A phenylalanine on one of the target's helices lies amid a long, largely hydrophobic site, where both helices of the starting binder reach it. The target is a DUF3958 domain-containing protein from Listeria, and the binder is a 67-residue minibinder. All structures and effects described here come from computation, and none from experiment.

Target sequence: MNVAVENKIDELNRALHNVTMMQEQNQSALYRLERKEQSWEEINQNGSYLFDRLLSYWHEDRHMALLFEDNKQEFRQFQQQNKYAIEEEKEQLVADKRSLINKEEAYYYERRKLMMDGEL

Starting binder: MAEKMIKLISRLKEKFYKYKHSYFDDDDDQDAYDEVISDLDDLLDLLDNYEKDDKDDDKKDKKRRRR

That phenylalanine is target F75, met by binder M5, L8 and I9 from helix 1 and L43 from helix 2. Each round makes one swap in the template, meaning the best design so far.

## Round 1: Y50F

Binder Y50, in helix 2, rests against target K36, W40 and I43 and hydrogen-bonds to N82. As a variant of the template, Y50F is predicted to be a stronger binder, and it is carried forward.

F50 loses the hydrogen bond but keeps that packing and adds target S39, while binder Y23 leaves target H63 and binder L46 leaves target I43. The ring seems to be the useful part, and the hydroxyl may cost more to strip of water than its bond repays.

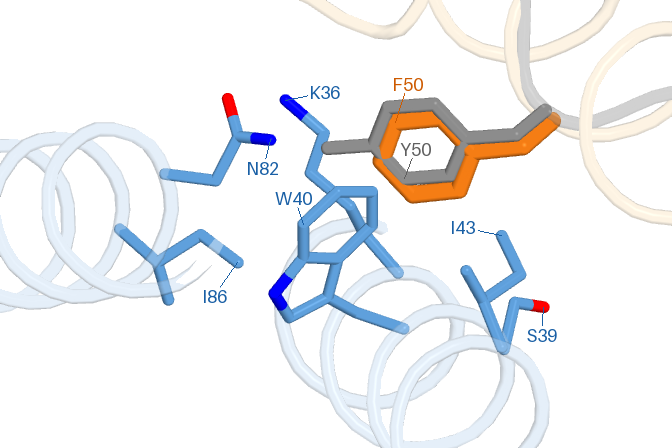
Y50F, with the old side chain gray, the new one orange, and target K36, S39, W40, I43, N82 and I86 blue. Only one of the repeated predictions is pictured each time, with dashes for its possible hydrogen bonds; the text goes by what most predictions agree on, which may be fewer bonds.

## Round 2: L47N

Binder L47, in helix 2, makes a hydrophobic contact with target I43. L47N sharply reduces predicted binding relative to the template and is dropped.

The variant cannot be placed reliably on the target, so its contacts are unknown. A polar amide presumably cannot reproduce leucine's fit.

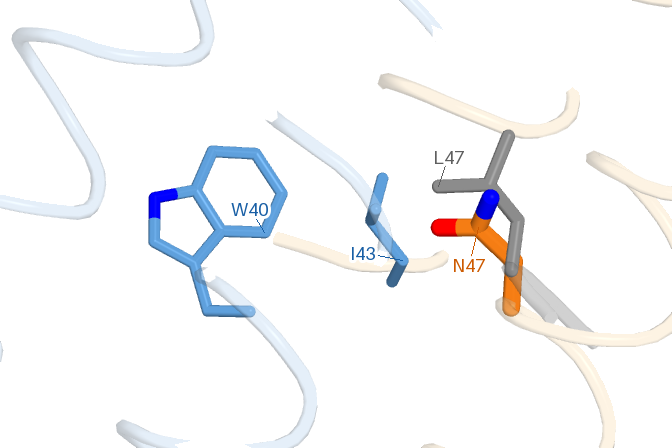
L47N beside target W40 and I43.

## Round 3: M5H

Binder M5, in helix 1, sits among target W40, F75, F78 and Q79. The model indicates impaired binding for M5H, so methionine stays.

Histidine keeps those neighbors and hydrogen-bonds to target Q79. Among other shifts, binder D57 loses its salt bridge to target R32. A flexible, nonpolar chain probably fills this aromatic pocket better than a rigid, polar ring, even one that adds a hydrogen bond.

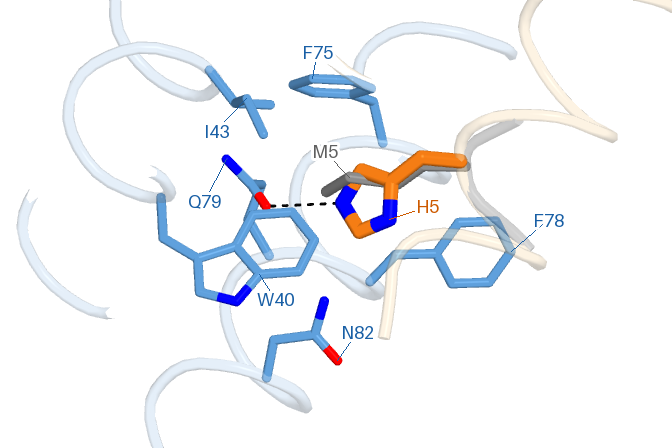
M5H among target W40, I43, F75, F78, Q79 and N82.

## Round 4: R66H

Binder R66, in the C-terminal tail, has no lasting contact with the target. The R66H variant is expected to bind about as strongly as the template and is not kept.

Histidine finds no partner either, suggesting that this positive charge contributes little.

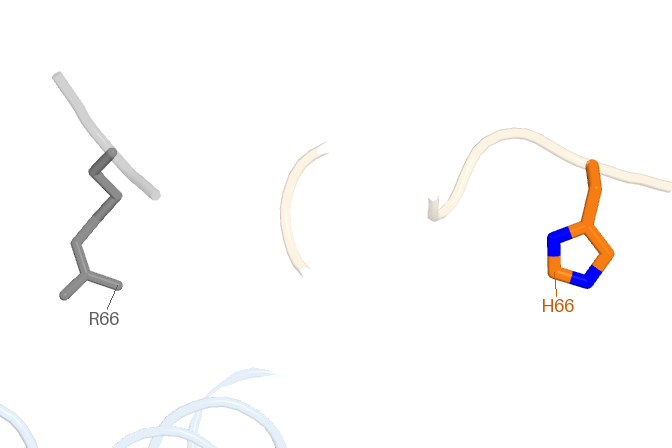
R66H, with the old binder overlaid on the new pose and no target residue close enough to draw.

## Round 5: F24Y

Binder F24, in the loop between the helices, leans on target W58. Carrying F24Y, the modelled complex appears about as stable as with the template, which is retained.

Y24 has no settled contact, and some packing on target L54 and M64 is lost. However, binder Y19 gains a hydrogen bond to target D61, and binder L12 and A32 reach target N71 and W58, respectively. These changes may cancel out.

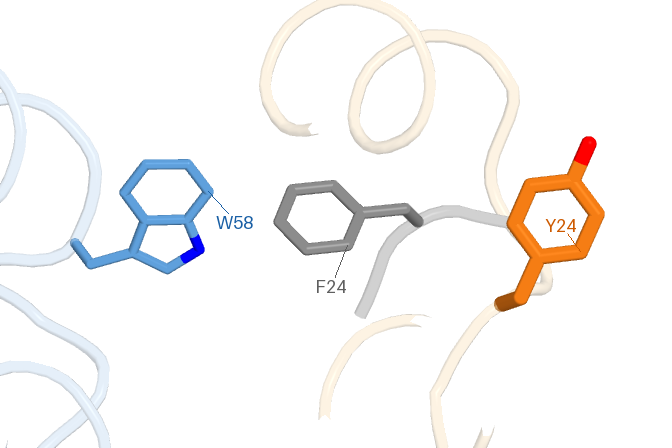
F24Y beside target W58.

## Round 6: R66K

This swap keeps the charge of binder R66, which lacks a regular target partner. R66K is predicted to bind about as effectively as the template and is set aside.

Lysine is likewise unengaged, and contact shifts elsewhere in helix 2 have no evident net effect.

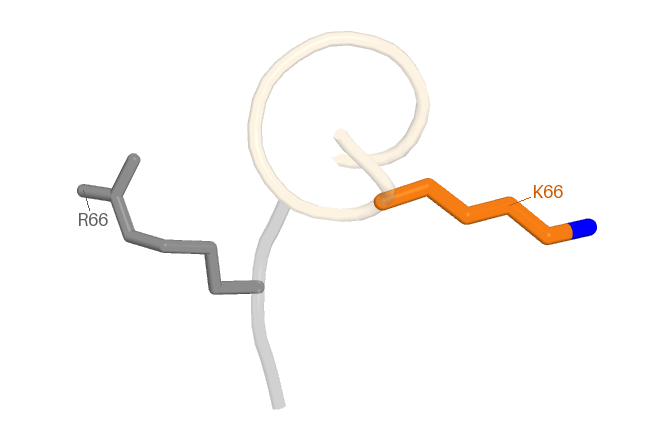
R66K, with the old binder superimposed on the new pose and no target residue in drawing range.

## Round 7: F16L

Binder F16, in helix 1, lies against target L54 and F68. F16L improves computed binding and joins Y50F in the template.

L16 touches only target F68, but helix 2 gains packing: binder A32 on target W58, binder E35 on target R53, and binder V36 on target Y57. The smaller hydrophobic side chain may let the neighboring helix settle closer, so a residue's own contacts can be a poor guide to its value.

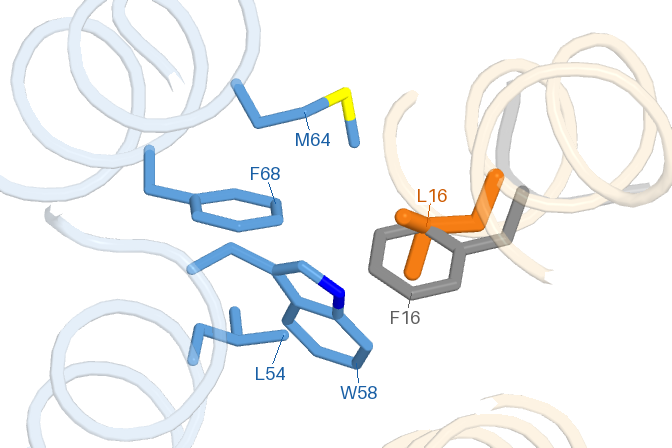
F16L with target L54, W58, M64 and F68.

## Round 8: R66N

Binder R66, still without a stable target contact, becomes a neutral amide. Modelling gives R66N essentially unaltered binding, and the template stands.

Asparagine forms no persistent contact, which likely explains why its shorter reach and lack of charge matter little.

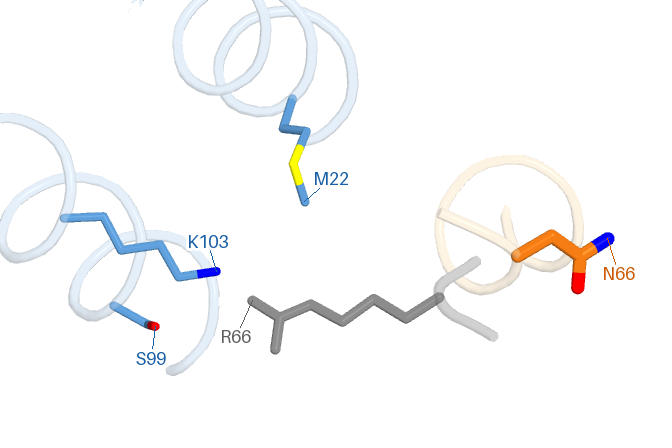
R66N with target M22, S99 and K103.

## Round 9: R64D

This swap reverses the charge of binder R64, which only grazes target Q25, A29 and L93 from the end of helix 2. By prediction, R64D binds about as strongly as the template, and it is not adopted.

D64 has no regular partner. Binder D57 loses its salt bridge to target R32, but binder D61 no longer sits near the like-charged target E89, a possible compensation.

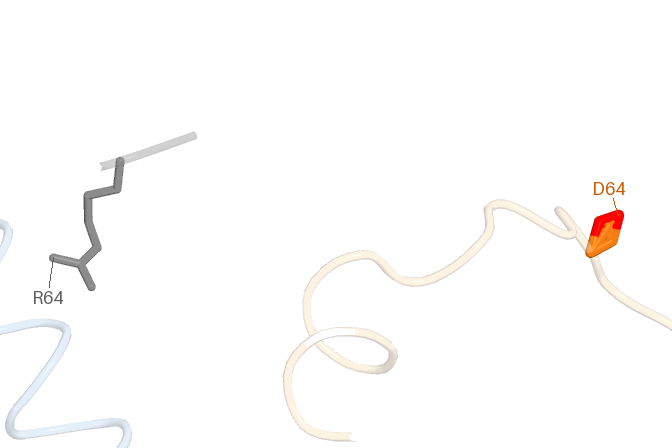
R64D, with the old binder laid over the new pose and no target residue near enough to show.

## Round 10: R66K

Lysine again replaces the unengaged binder R66, now in a template containing F16L. The computed complex appears about as stable as before, so arginine remains.

K66 makes no lasting contact, consistent with a tail position outside the interface.

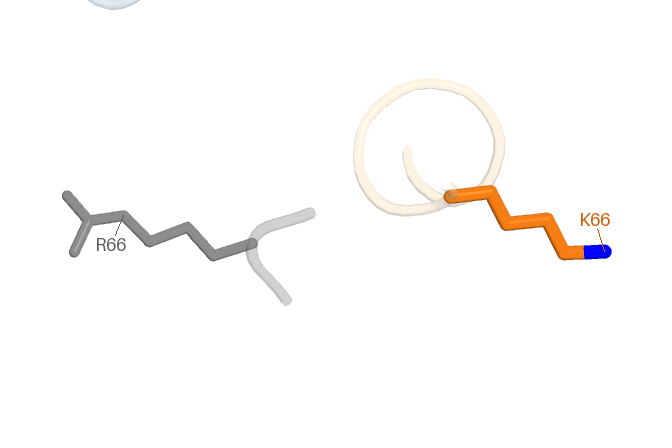
R66K, with the old binder overlaid on the new pose and the target too distant to draw.

## Round 11: D61G

Binder D61, late in helix 2, forms a salt bridge with target R32 but also lies near the negative target E89. D61G is modelled as a roughly equally effective binder and leaves the template unchanged.

Glycine has neither interaction. Removing an attraction together with a repulsion plausibly leaves the balance where it was.

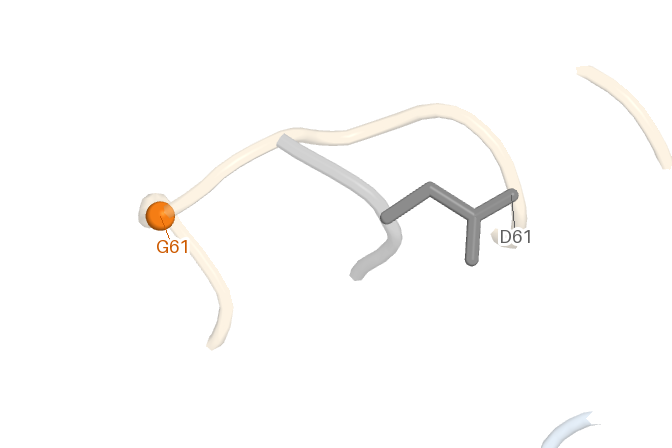
D61G, with the old binder superimposed on the new pose and no target residue close enough to show.

## Round 12: L47I

Binder L47, resting on target I43, is exchanged for its isomer. L47I reduces predicted binding relative to the template and is rejected.

I47 still touches target I43, but binder M1 loses a backbone hydrogen bond to target N82, and binder V36 parts from target Y57. Branching next to the backbone may alter how the helix seats, implying that shape matters here as well as hydrophobicity.

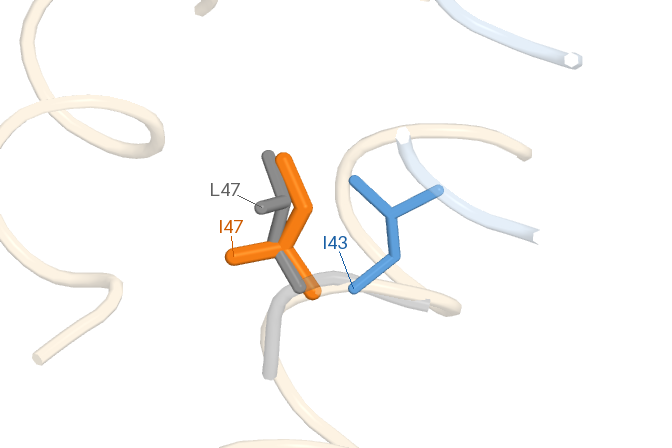
L47I beside target I43.

## Round 13: L43W

Binder L43, in the middle of helix 2, contacts target F75. The model reports severely impaired binding for L43W, and leucine is retained.

Tryptophan touches target I43, N46, G47, L50, F51 and F75 and hydrogen-bonds to the I43 backbone. Binder M1 also gains contacts, but binder I9 and E35 lose their packing on target F75 and R53, respectively. Despite its many neighbors, the large ring probably crowds a closely fitted interface.

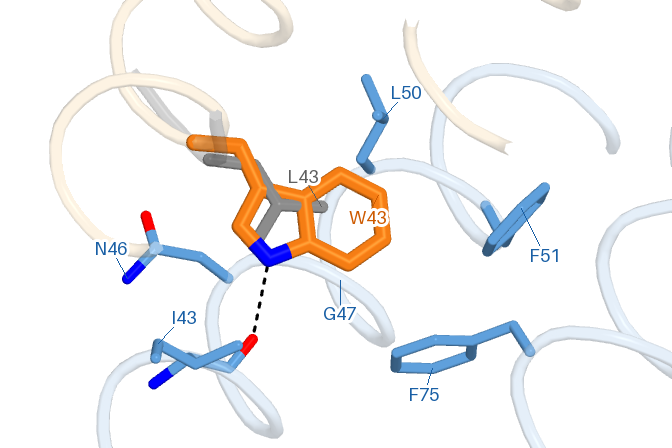
L43W among target I43, N46, G47, L50, F51 and F75.

## Round 14: E35D

Binder E35, in helix 2, lies along target R53, forms a salt bridge with it and hydrogen-bonds to target Y57. E35D is expected to bind about as strongly as the template and is not carried forward.

Aspartate preserves all these interactions, so the carboxylate seems more relevant than chain length.

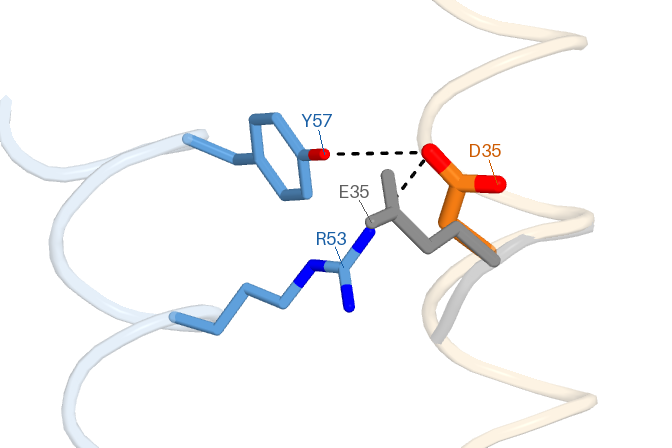
E35D with target R53 and Y57.

## Round 15: L47S

Serine replaces binder L47 at its contact with target I43. Carrying L47S, the predicted complex appears far less stable than with the template, and the swap is discarded.

S47 only brushes target I43, and binder M5, I9 and A32 lose their respective contacts with target Q79, F75 and W58. Taken with asparagine and isoleucine, this suggests that leucine's nonpolar bulk and shape help position the whole binder.

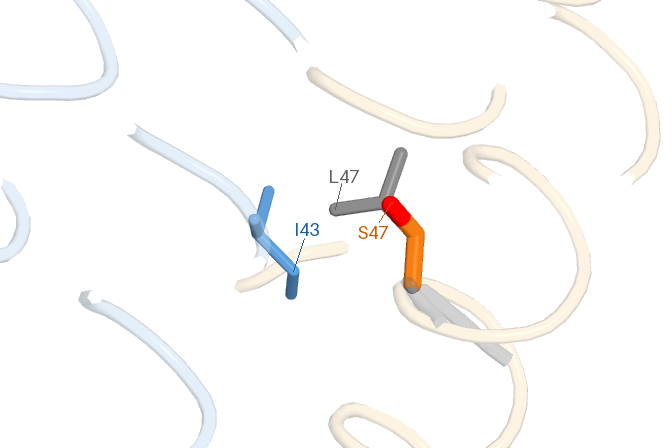
L47S beside target I43.

## Round 16: L46W

Binder L46, in helix 2, sits against target E42 and N46. L46W is predicted to be a much weaker binder than the template and is dropped.

Tryptophan keeps only target N46. Binder M1 and L12 gain contacts, but binder E35 loses its salt bridge and packing with target R53, and binder V36 leaves target Y57. The added bulk may lever helix 2 out of position.

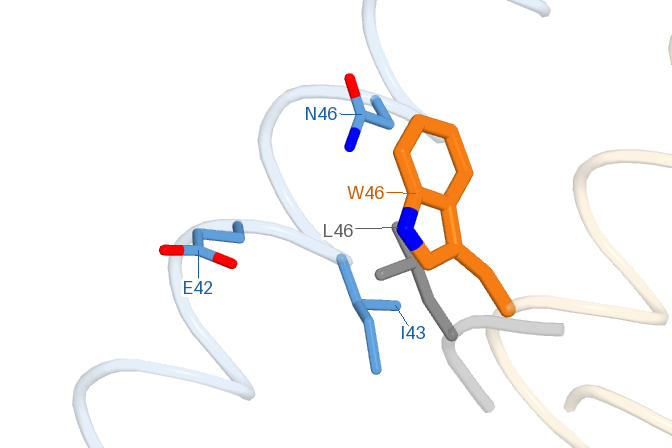
L46W with target E42, I43 and N46.

## Round 17: S38V

Binder S38, in helix 2, has no consistent contact with the target. S38V improves modelled binding and enters the template.

Valine does not engage the target either. Elsewhere, binder D29 gains a hydrogen bond to target W58, and binder D61 is no longer close to target E89. An indirect effect on the helix is possible, but the contacts do not establish the cause.

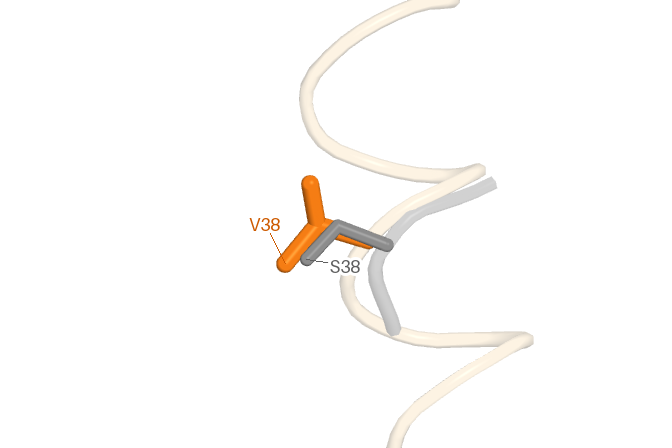
S38V, with no target residue near enough to draw.

## Round 18: E35D

With V38 in place, binder E35 still pairs with target R53 and hydrogen-bonds to target Y57. The model shows essentially unaltered binding for E35D, so glutamate stays.

D35 keeps both interactions, again suggesting that either acid can reach these partners.

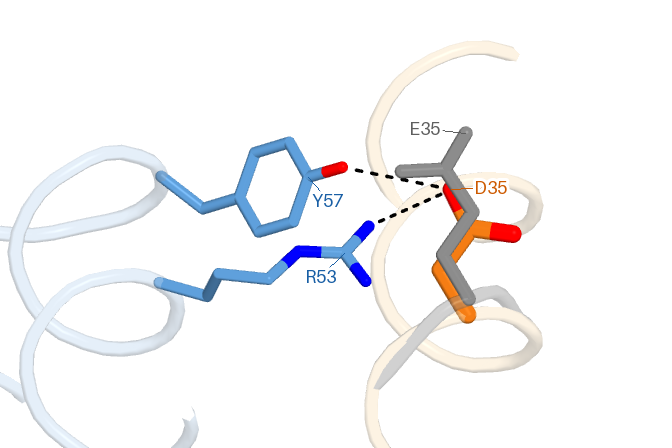
E35D beside target R53 and Y57.

## The final design

The best design carries Y50F+F16L+S38V and is predicted to bind far better than the starting binder.

Final binder: MAEKMIKLISRLKEKLYKYKHSYFDDDDDQDAYDEVIVDLDDLLDLLDNFEKDDKDDDKKDKKRRRR

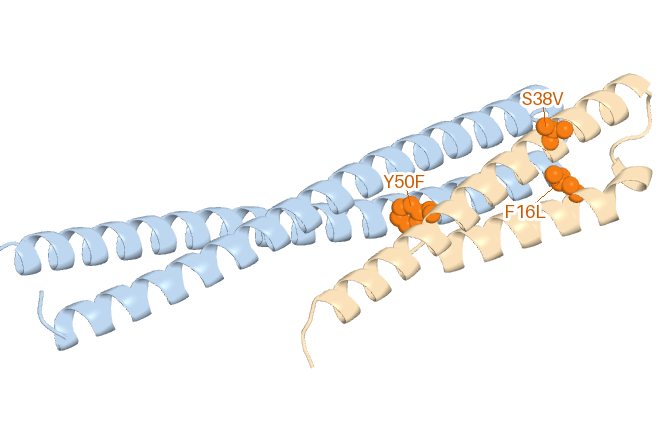
The final complex, with the target pale blue, the binder pale orange and the Y50F+F16L+S38V side chains as orange spheres.

The predictions favor a closely fitted hydrophobic face across both helices. Binder M5, L8, I9, L12 and L16 cover the target's aromatic stretch of W40, F51, F68, F75 and F78, with methionine preferred to histidine at position 5 and leucine to phenylalanine at 16. Around target I43, the favored binder residues are leucines at 43, 46 and 47 and phenylalanine at 50.

Acidic binder residues border this face: E35 and D39 pair with target R53, and binder D54 with target K36. Of these, only position 35 is varied, and it accepts either acid. Valine is favored over serine at binder position 38 without direct contact, while the swaps at 61, 64 and 66 make little difference.

The predictions argue against tryptophan at binder positions 43 and 46, and against small polar or beta-branched residues at 47. They also caution against accepting extra bulk or polarity in the hydrophobic face merely because it adds contacts or a hydrogen bond.